User: The target is a DUF4279 domain-containing protein from Gammaproteobacteria.

Target sequence: MQNYTFKILIRIWHPTIDPKIISDSLNIEPNRTCTSGEQRSTPKGTLLDGVYSETYWYTDPYNRGECASTDYLVEDLIEETVSLLEPHISFMHKLIDDGGRIHLQVSTYGDRNYAIELSPSMLQRLSSLKISYLQDVY

Starting minibinder: RHILRDPASPDGQFEIDLASAEGRQVVREAAEDSGDPAEVLEAREQIVATDDEEENADARDFLFRRLREYLIPL

Folding the sequences together gives this model.
């Protein structure tokens, strides 16, 4: 199996929620958010056309950034992230019931010939949390 | 014409035309915020100069990586 670099994000979309409610309910600080109905702008305040059509919230929950496969097994960090979210399963379901989306996004960067395993148990846990697994390949 | 799109937002809520005035401004801001400002600007210039997604694949991937964490869905 070849070495690769990866990054794990939790990404949430919701039609209307105040993103502070997500932060408080999960007890996780986001990297960036936007709020449904607010003026679109860049982080530096440059105004863009229109308003955000939905709330967005994302985090790199442990601030690890890009990880080398020689330093971490991606499956271990997926496990860690899912374990962080499982205490909040009722809130996760509420987000989905309101029309939101939740992704566990795994981005991979590097050469071919690597593999990521999601065990049957991990697939069941993601399903129970209403989380979509997104494989983002570079 | 020179569109970057977030696969998680297929309805175009995160979509940027790199050749537009908006695209130029957003890339300029992201370059200023990055550790590799010249490389970010060069990636955009390459993509805009050559309308060939296969030739630009590396530049598009690099630029998308830099923009993803800077941008909030457009």
């Amino acid at each position: 199996m070849q070495n690769y670099t990866f990054k794990i994000l939790i990404r949430i979309w919701h039609p209307t929620i105040d993103p502070k409610i997500i932060s408080d309910s999960l007890n996780i600080e986001p990297n960036r958010t936007c709020t449904s109905g607010e003026q679109r702008s860049t982080p530096k305040g440059t105004l863009l056309d229109g308003v955000y059509s939905e709330t967005y919230w994302y985090t790199d929950p442990y601030n690890r950034g890009e990880c080398a496969s020689t330093d971490y097994l991606v499956e271990d960090l997926i496990e860690e992230t899912v374990s962080l979210l499982e205490p909040h399963i009722s809130f996760m379901h509420k987000l989905i019931d309101d029309g939101g989306r939740i992704h566990l996004q795994v981005s991979t960067y590097g050469d071919r010939n690597y593999a990521i395993e999601l065990s049957p148990s991990m697939l069941q846990r993601l399903s129970s949390l209403k989380i979509s697994y997104l494989q983002d390949v570079y | 014409r020179h569109i970057l799109r977030d696969p998680a937002s297929p309805d175009g809520q995160f979509e940027i035309d790199l050749a537009s005035a908006e695209g130029r401004q957003v890339v300029r801001e992201a370059a200023e915020d990055s550790g590799d400002p010249a490389e970010v600007l060069e990636a955009r210039e390459q993509i805009v100069a050559t309308d060939d997604e296969e030739e630009n694949a590396d530049a598009r991937d690099f630029l998308f990586r830099r923009l993803r964490e800077y941008l909030i869905p457009l």

Advisor: Every structure and outcome here is a computed prediction, not a laboratory measurement.

User: The first mutant is F14H/P73A. The binder's loop residue Phe14 has no consistent partner, while Pro73 in helix 3 rests on target Tyr56. Weaker or stronger?

Advisor: Stronger, by prediction. His14 hydrogen-bonds to target Trp13 and lies against Tyr56, and the Ala73 backbone bonds to target Arg32. Binder Ile72 also gains contact with target Leu9 and Arg11. Histidine's polar ring may anchor the loop, though either mutation could be responsible. This becomes the current lead.

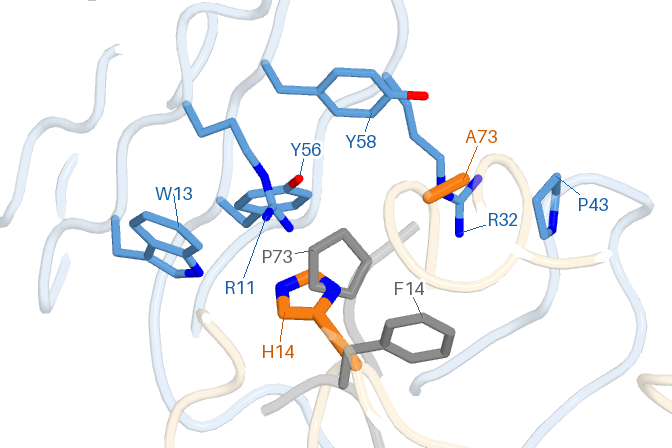
F14H/P73A near target Trp13, Arg32 and Tyr56, with the old binder laid onto the new pose, old side chains gray, new ones orange and target residues blue. Throughout, dashed lines are the polar contacts of just the one model drawn; the text goes by what most predictions agree on, which may be fewer bonds.

User: In helix 3, Tyr70 touches target Thr42 and Pro43, while Ile72 touches target Leu9, Arg11 and Tyr58 and bonds through its backbone to Tyr56. What happens to binding with Y70A/I72F?

Advisor: It is predicted to deteriorate sharply. The binder cannot be placed reliably, so there are no new contacts to interpret. Removing one ring and adding another may spoil the helix's fit.

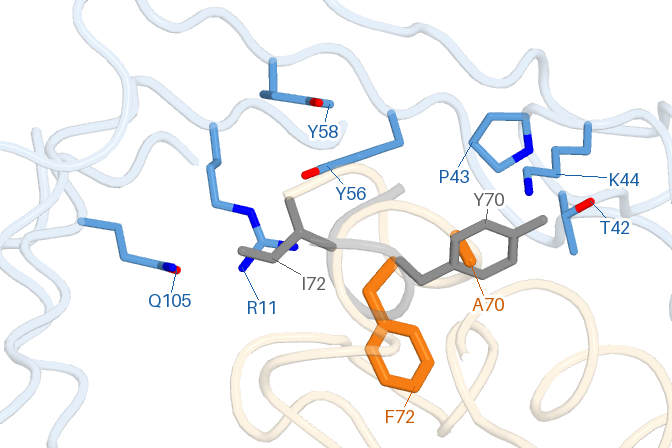
Y70A/I72F near target Thr42, Pro43, Arg11 and Tyr58.

User: Binder His14 contacts target Trp13 and Tyr56. Arg68, in helix 3, forms a salt bridge with target Asp136 and hydrogen-bonds to Tyr109 and Tyr138. How would H14Y/R68Y change the interaction?

Advisor: It would be expected to weaken it. Tyr14 only grazes target Trp13 and Glu54, while Tyr68 meets target Leu9 and bonds to Arg11 and Gln105. These contacts apparently cannot replace those of the histidine and arginine, though the two effects are not separated.

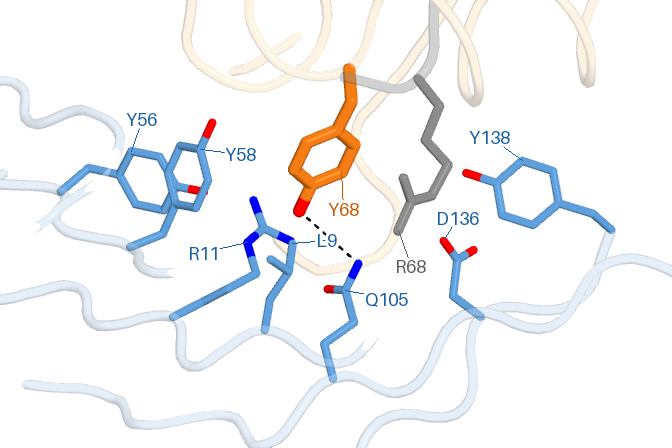
R68Y among target Leu9, Arg11, Gln105 and Asp136.

User: Ser9, in the binder's loop, makes no lasting target contact. Does S9A make this a weaker binder?

Advisor: Not weaker; predicted to be stronger, in fact. Ala9 just brushes target Arg11 and Trp13, so the contacts explain little. A methyl group may suit the neighborhood of an indole ring better than a hydroxyl does. S9A joins the current lead.

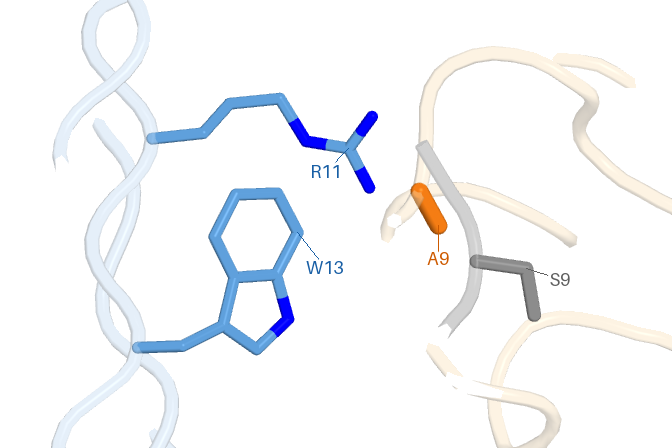
S9A beside target Arg11 and Trp13.

User: In helix 3, Arg65 leans on target Tyr138, and Ile72 on target Leu9, Arg11 and Tyr58. Would R65M/I72F count as affinity-maturing?

Advisor: No, it severely erodes predicted affinity. Met65 reaches target Tyr109 and Tyr138, while Phe72 keeps target Leu9 and Arg11 but loses Tyr58. Backbone hydrogen bonds from binder positions 72 to 74 disappear, suggesting that the end of the binder is displaced.

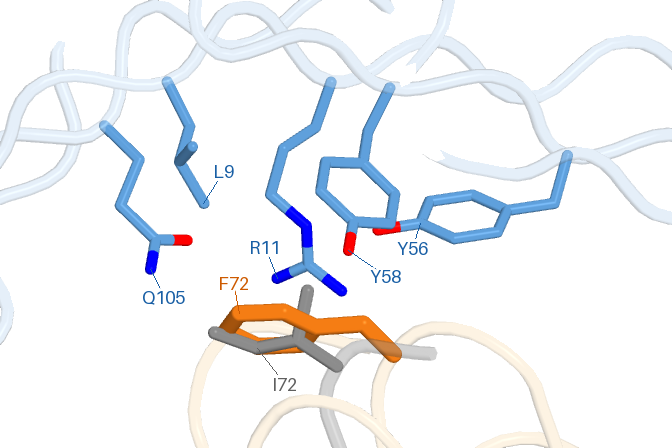
I72F near target Leu9, Arg11, Tyr56 and Tyr58.

User: Now take only Ile72, with that same packing and its backbone bond to target Tyr56. Weaker or stronger: the binder with I72F?

Advisor: Much weaker in the prediction, so this mutation could by itself account for both earlier mutants containing it. Phe72 touches target Leu9, Arg11, Tyr56 and Tyr58, but its backbone bond is gone, as is that of binder Leu74 to target Tyr52. The ring probably takes up too much room for the backbone to settle.

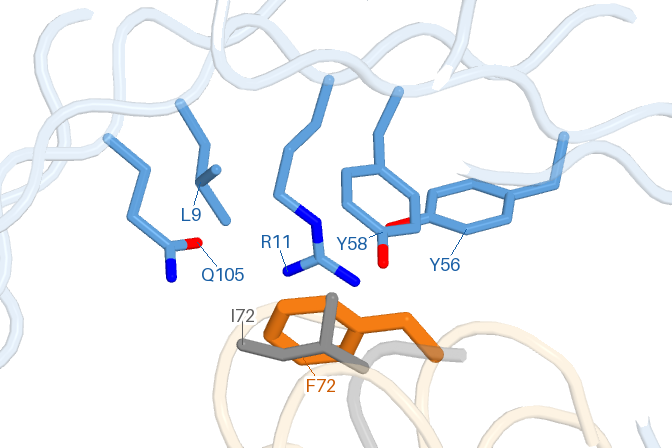
I72F alone, with target Leu9, Arg11, Tyr56 and Tyr58.

User: What happens to binding when that same isoleucine, nestled against target Leu9, Arg11 and Tyr58, is changed by I72K?

Advisor: Modelled binding deteriorates. Lys72 retains target Leu9 and the backbone bond to Tyr56, but gives up Arg11 and Tyr58. A flexible, positively charged chain is probably a poor substitute for a branched hydrophobic one, especially beside an arginine.

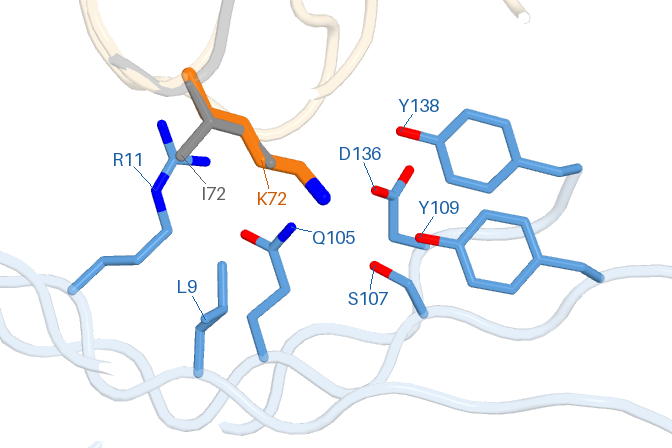
I72K with target Leu9, Arg11, Gln105 and Asp136.

User: Binder loop residue Gln13 touches target Tyr52, and Ala73 in helix 3 makes a backbone bond to target Arg32. How would Q13I/A73M change the interaction?

Advisor: It would weaken it, according to the prediction. Ile13 touches target Tyr52 and Glu54. Met73 keeps the backbone bond and adds packing against target Arg32, Pro43 and Tyr58. The contacts do not explain the decline, and touching more of the target evidently guarantees nothing.

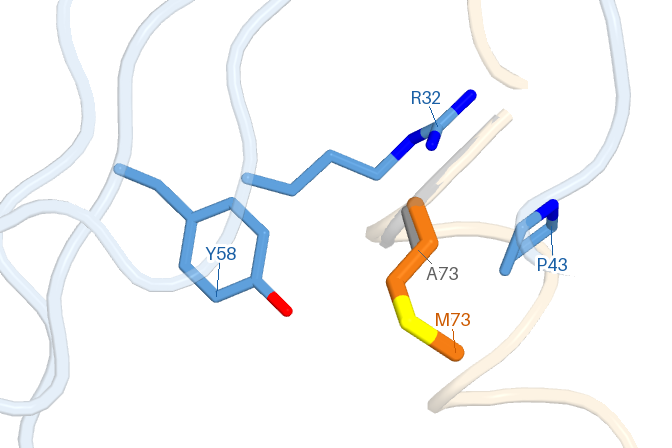
A73M beside target Arg32, Pro43 and Tyr58.

User: In the binder's loop, Asp6 forms a salt bridge with target Arg11, and Ala9 skims Arg11 and Trp13. I wonder whether D6E/A9L makes a weaker binder.

Advisor: Yes, a far weaker one is predicted, with no dependable bound arrangement. The charge is unchanged, but both side chains grow, so the loop may have little spare room at one or both positions.

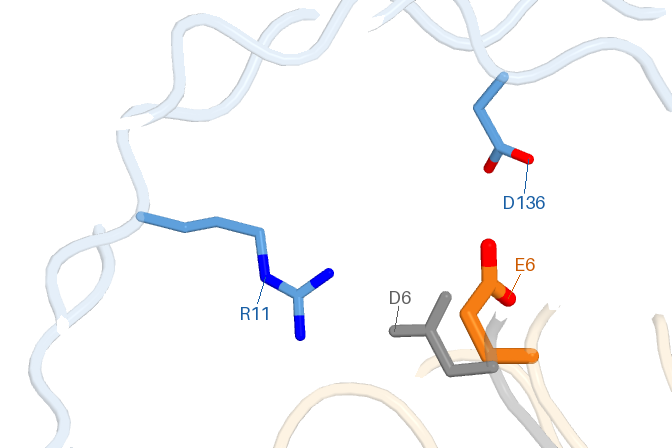
D6E near target Arg11 and Asp136, with the mutant laid onto the earlier design's pose.

User: Phe64 and Arg65, in helix 3, both lie against target Tyr138. Would F64R/R65M be considered affinity-maturing?

Advisor: Yes, it matures predicted affinity. Arg64 still touches target Tyr138 and adds a salt bridge to Asp136 and a hydrogen bond to the Val137 backbone. Met65 lies against target Tyr109 and Tyr138. Arginine plausibly supplies polar anchoring while methionine suits the aromatic surface. Both mutations enter the current lead.

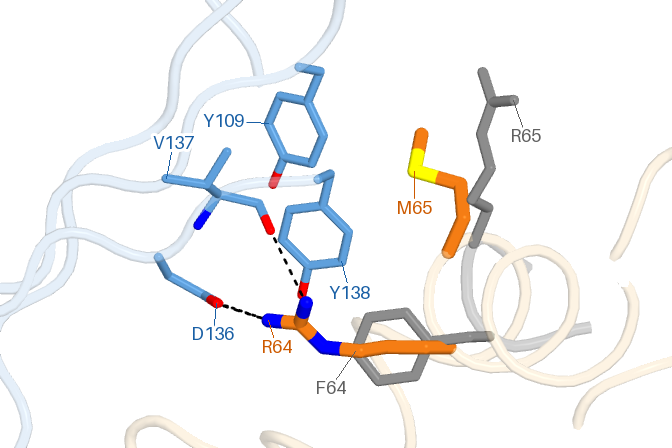
F64R/R65M with target Tyr109, Asp136, Val137 and Tyr138.

User: The binder's Ala9 now rests on target Trp13, and Arg64 holds target Asp136, Val137 and Tyr138. Weaker or stronger with A9G/R64F?

Advisor: Much weaker, as computed. Gly9 makes only glancing contact with target Trp13 and Arg101, and Phe64 retains just target Tyr138. Binder Ala8 also loses its backbone bond to target His103. A looser loop and the missing arginine bonds may both contribute.

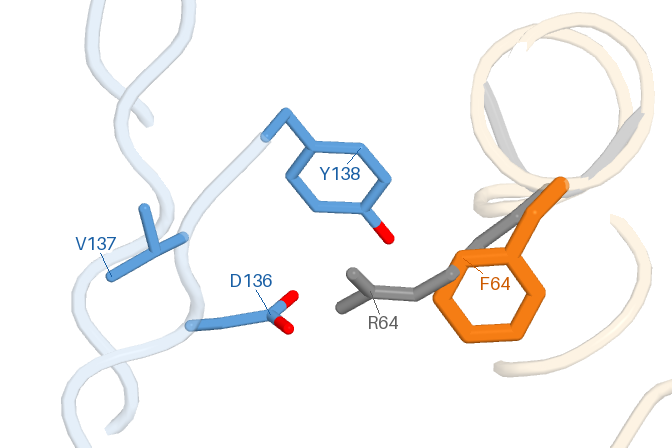
R64F beside target Asp136, Val137 and Tyr138.

User: Binder loop residue Pro10 sits against target Trp13 and Arg101. Arg68 now pairs with target Glu66 and lies along Tyr109 and Tyr138. What happens to binding with P10Y/R68K?

Advisor: Predicted binding falls steeply, and no trustworthy placement emerges. Losing proline could relax the loop, and lysine lacks arginine's flat, hydrogen-bonding guanidinium group, but neither explanation can be singled out.

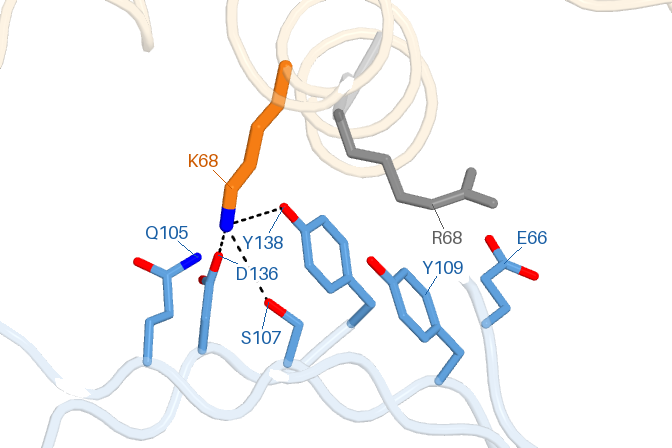
R68K near target Glu66, Tyr109, Asp136 and Tyr138.

User: His14, in the binder's loop, hydrogen-bonds to target Trp13 and nestles against both it and Tyr56. How would H14W change the interaction?

Advisor: It would be expected to weaken it greatly. Trp14 finds no stable contact with the target. Phenylalanine and tyrosine also engage poorly here, which suggests that the site needs histidine's small size and hydrogen-bonding geometry more than aromatic bulk.

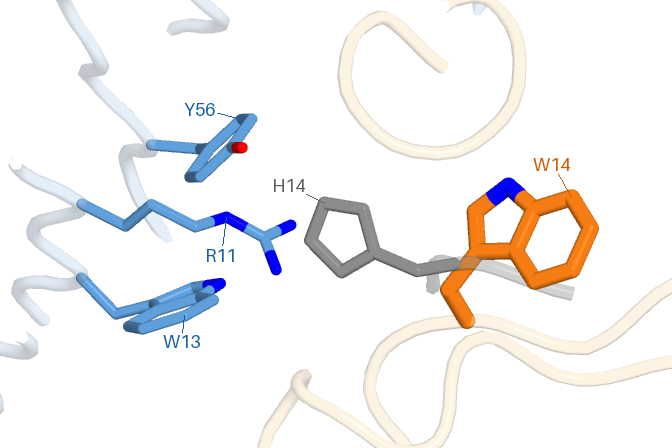
H14W with target Arg11, Trp13 and Tyr56.

User: Ala73, at the end of helix 3, touches target Pro43 and bonds through its backbone to Arg32. Does A73S make the binder weaker?

Advisor: Not weaker, just about equivalent in the prediction. Ser73 keeps both contacts and adds a hydrogen bond to target Tyr58, while binder Leu74 regains its backbone bond to target Tyr52. The cost of stripping water from the hydroxyl may cancel the gain. The current lead keeps Ala73.

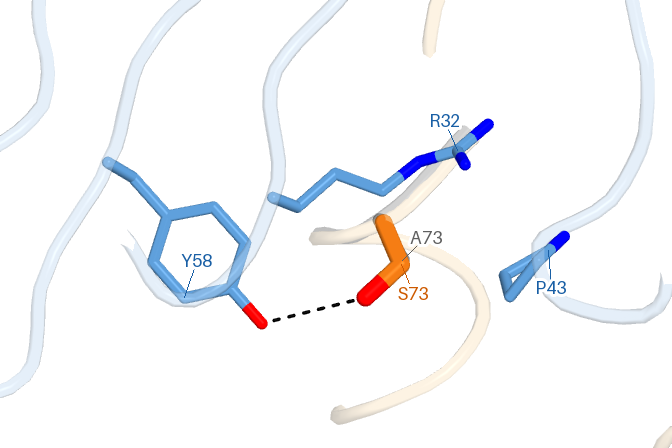
A73S near target Arg32, Pro43 and Tyr58.

User: Binder Arg64 engages target Asp136, Val137 and Tyr138, while the terminal Leu74 lightly brushes target Cys34, Thr42, Pro43, Leu48 and Tyr52. Is R64K/L74V affinity-maturing?

Advisor: No, computed affinity erodes badly. Lys64 keeps only target Tyr138, and Val74 sits loosely by target Arg40, Leu48 and Tyr52. The missing salt bridge and hydrogen bond suggest that positive charge alone is insufficient at position 64, although L74V may share the blame.

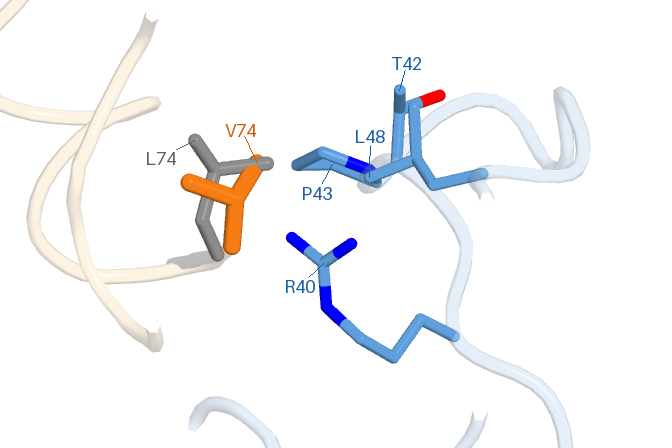
L74V near target Arg40, Thr42, Pro43 and Leu48.

User: Binder Gln13 touches target Tyr52. Glu22, in helix 1, forms a salt bridge with target Arg40, touches Leu48 and bonds to the Asp49 backbone. Weaker or stronger: Q13W/E22H?

Advisor: Far weaker, by prediction. The binder's new tryptophan contacts target Trp13, Glu54 and Tyr56. His22 touches target Leu48 and Asp49 but makes neither of glutamate's polar bonds. That loss is a plausible cause, though the bulky tryptophan could also matter.

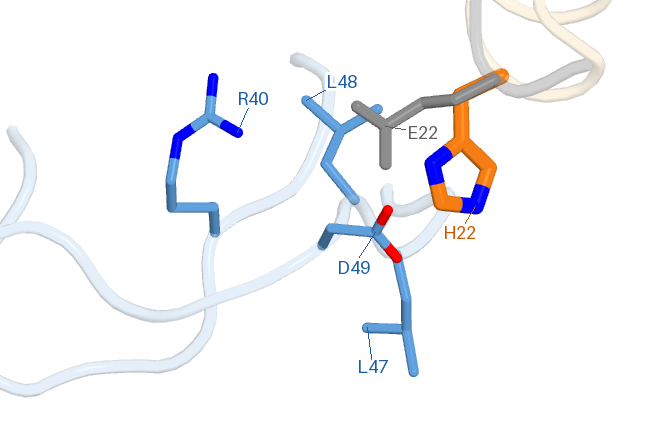
E22H beside target Arg40, Leu48 and Asp49.

User: Glu32 in helix 1 pairs with target Lys44. Glu69 in helix 3 pairs with target Lys7 but also lies near the like-charged Glu66. What happens to binding with E32Y/E69L?

Advisor: It is predicted to deteriorate greatly, leaving the binder's position uncertain. Neither replacement can form a salt bridge, so pairing with one or both target lysines may be worth more than any relief from repulsion.

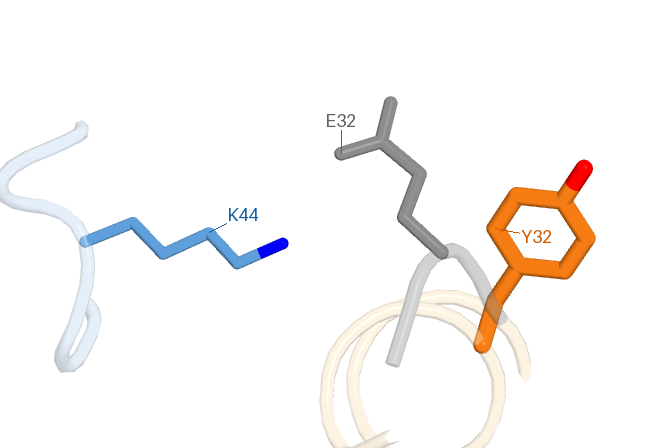
E32Y beside target Lys44, with the mutant laid onto the earlier design's pose.

User: Return to binder Arg64, with its bonds to target Asp136 and Val137 and its contact with Tyr138. How would R64D change the interaction?

Advisor: It would drastically weaken the modelled interaction, and no convincing complex forms. Aspartate is much shorter than arginine and would put a negative charge near target Asp136, probably turning attraction into repulsion.

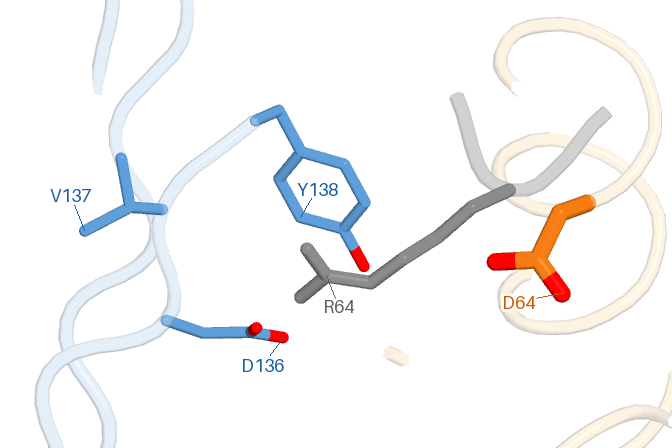
R64D with target Asp136, Val137 and Tyr138.

User: Arg68, in helix 3, bridges to target Glu66 and rests on Tyr109 and Tyr138. Does R68A give a weaker binder?

Advisor: Yes, predicted binding is much weaker. Ala68 has no persistent partner, and binder Ala8 and Gln13 lose their respective contacts with target His103 and Tyr52. Arginine's reach and charge seem to help seat the whole binder.

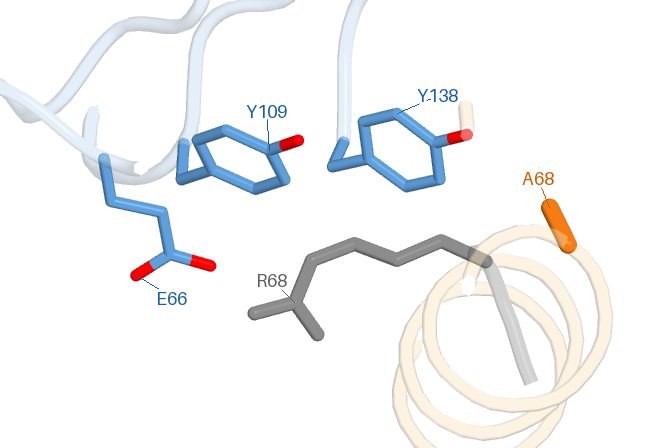
R68A near target Glu66, Tyr109 and Tyr138.

User: Which design is best overall, and what does this target want from a binder?

Advisor: The best carries S9A/F14H/F64R/R65M/P73A. It is predicted to bind far better than the starting design, with a confidently modelled interface.

Final sequence: RHILRDPAAPDGQHEIDLASAEGRQVVREAAEDSGDPAEVLEAREQIVATDDEEENADARDFLRMRLREYLIAL

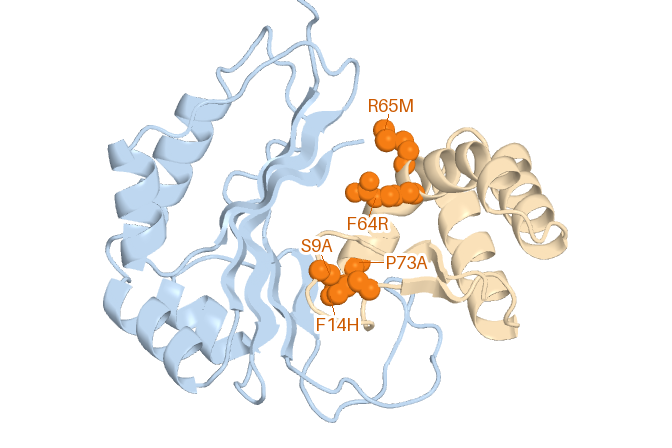
The whole final complex, with the target pale blue, the binder pale orange and side chains that differ from the start as orange spheres.

The predictions favor a helix 3 that combines long, charged side chains with compact hydrophobic packing. Arg64 serves target Asp136 and Val137, and Arg68 serves target Glu66, Tyr109 and Tyr138. Met65 fits beside those tyrosines, although its own contribution is not isolated. Ile72 suits the patch formed by target Leu9, Arg11 and Tyr58, and position 73 accepts either alanine or serine.

In the binder's loop, they favor His14 against target Trp13 and Tyr56, with a small alanine at position 9. They also support keeping binder Asp6, Glu22, Glu32 and Glu69 opposite target Arg11, Arg40, Lys44 and Lys7, respectively, along with binder Pro10 and Tyr70, though that evidence comes only from paired mutations.

They disfavor larger rings at binder position 14, phenylalanine or lysine at 72, an acid at 64 and truncation at 68. Even mutants that swap Arg64 or Arg68 for lysine fare poorly, each alongside a second mutation, so shape and hydrogen-bonding geometry probably matter as well as charge.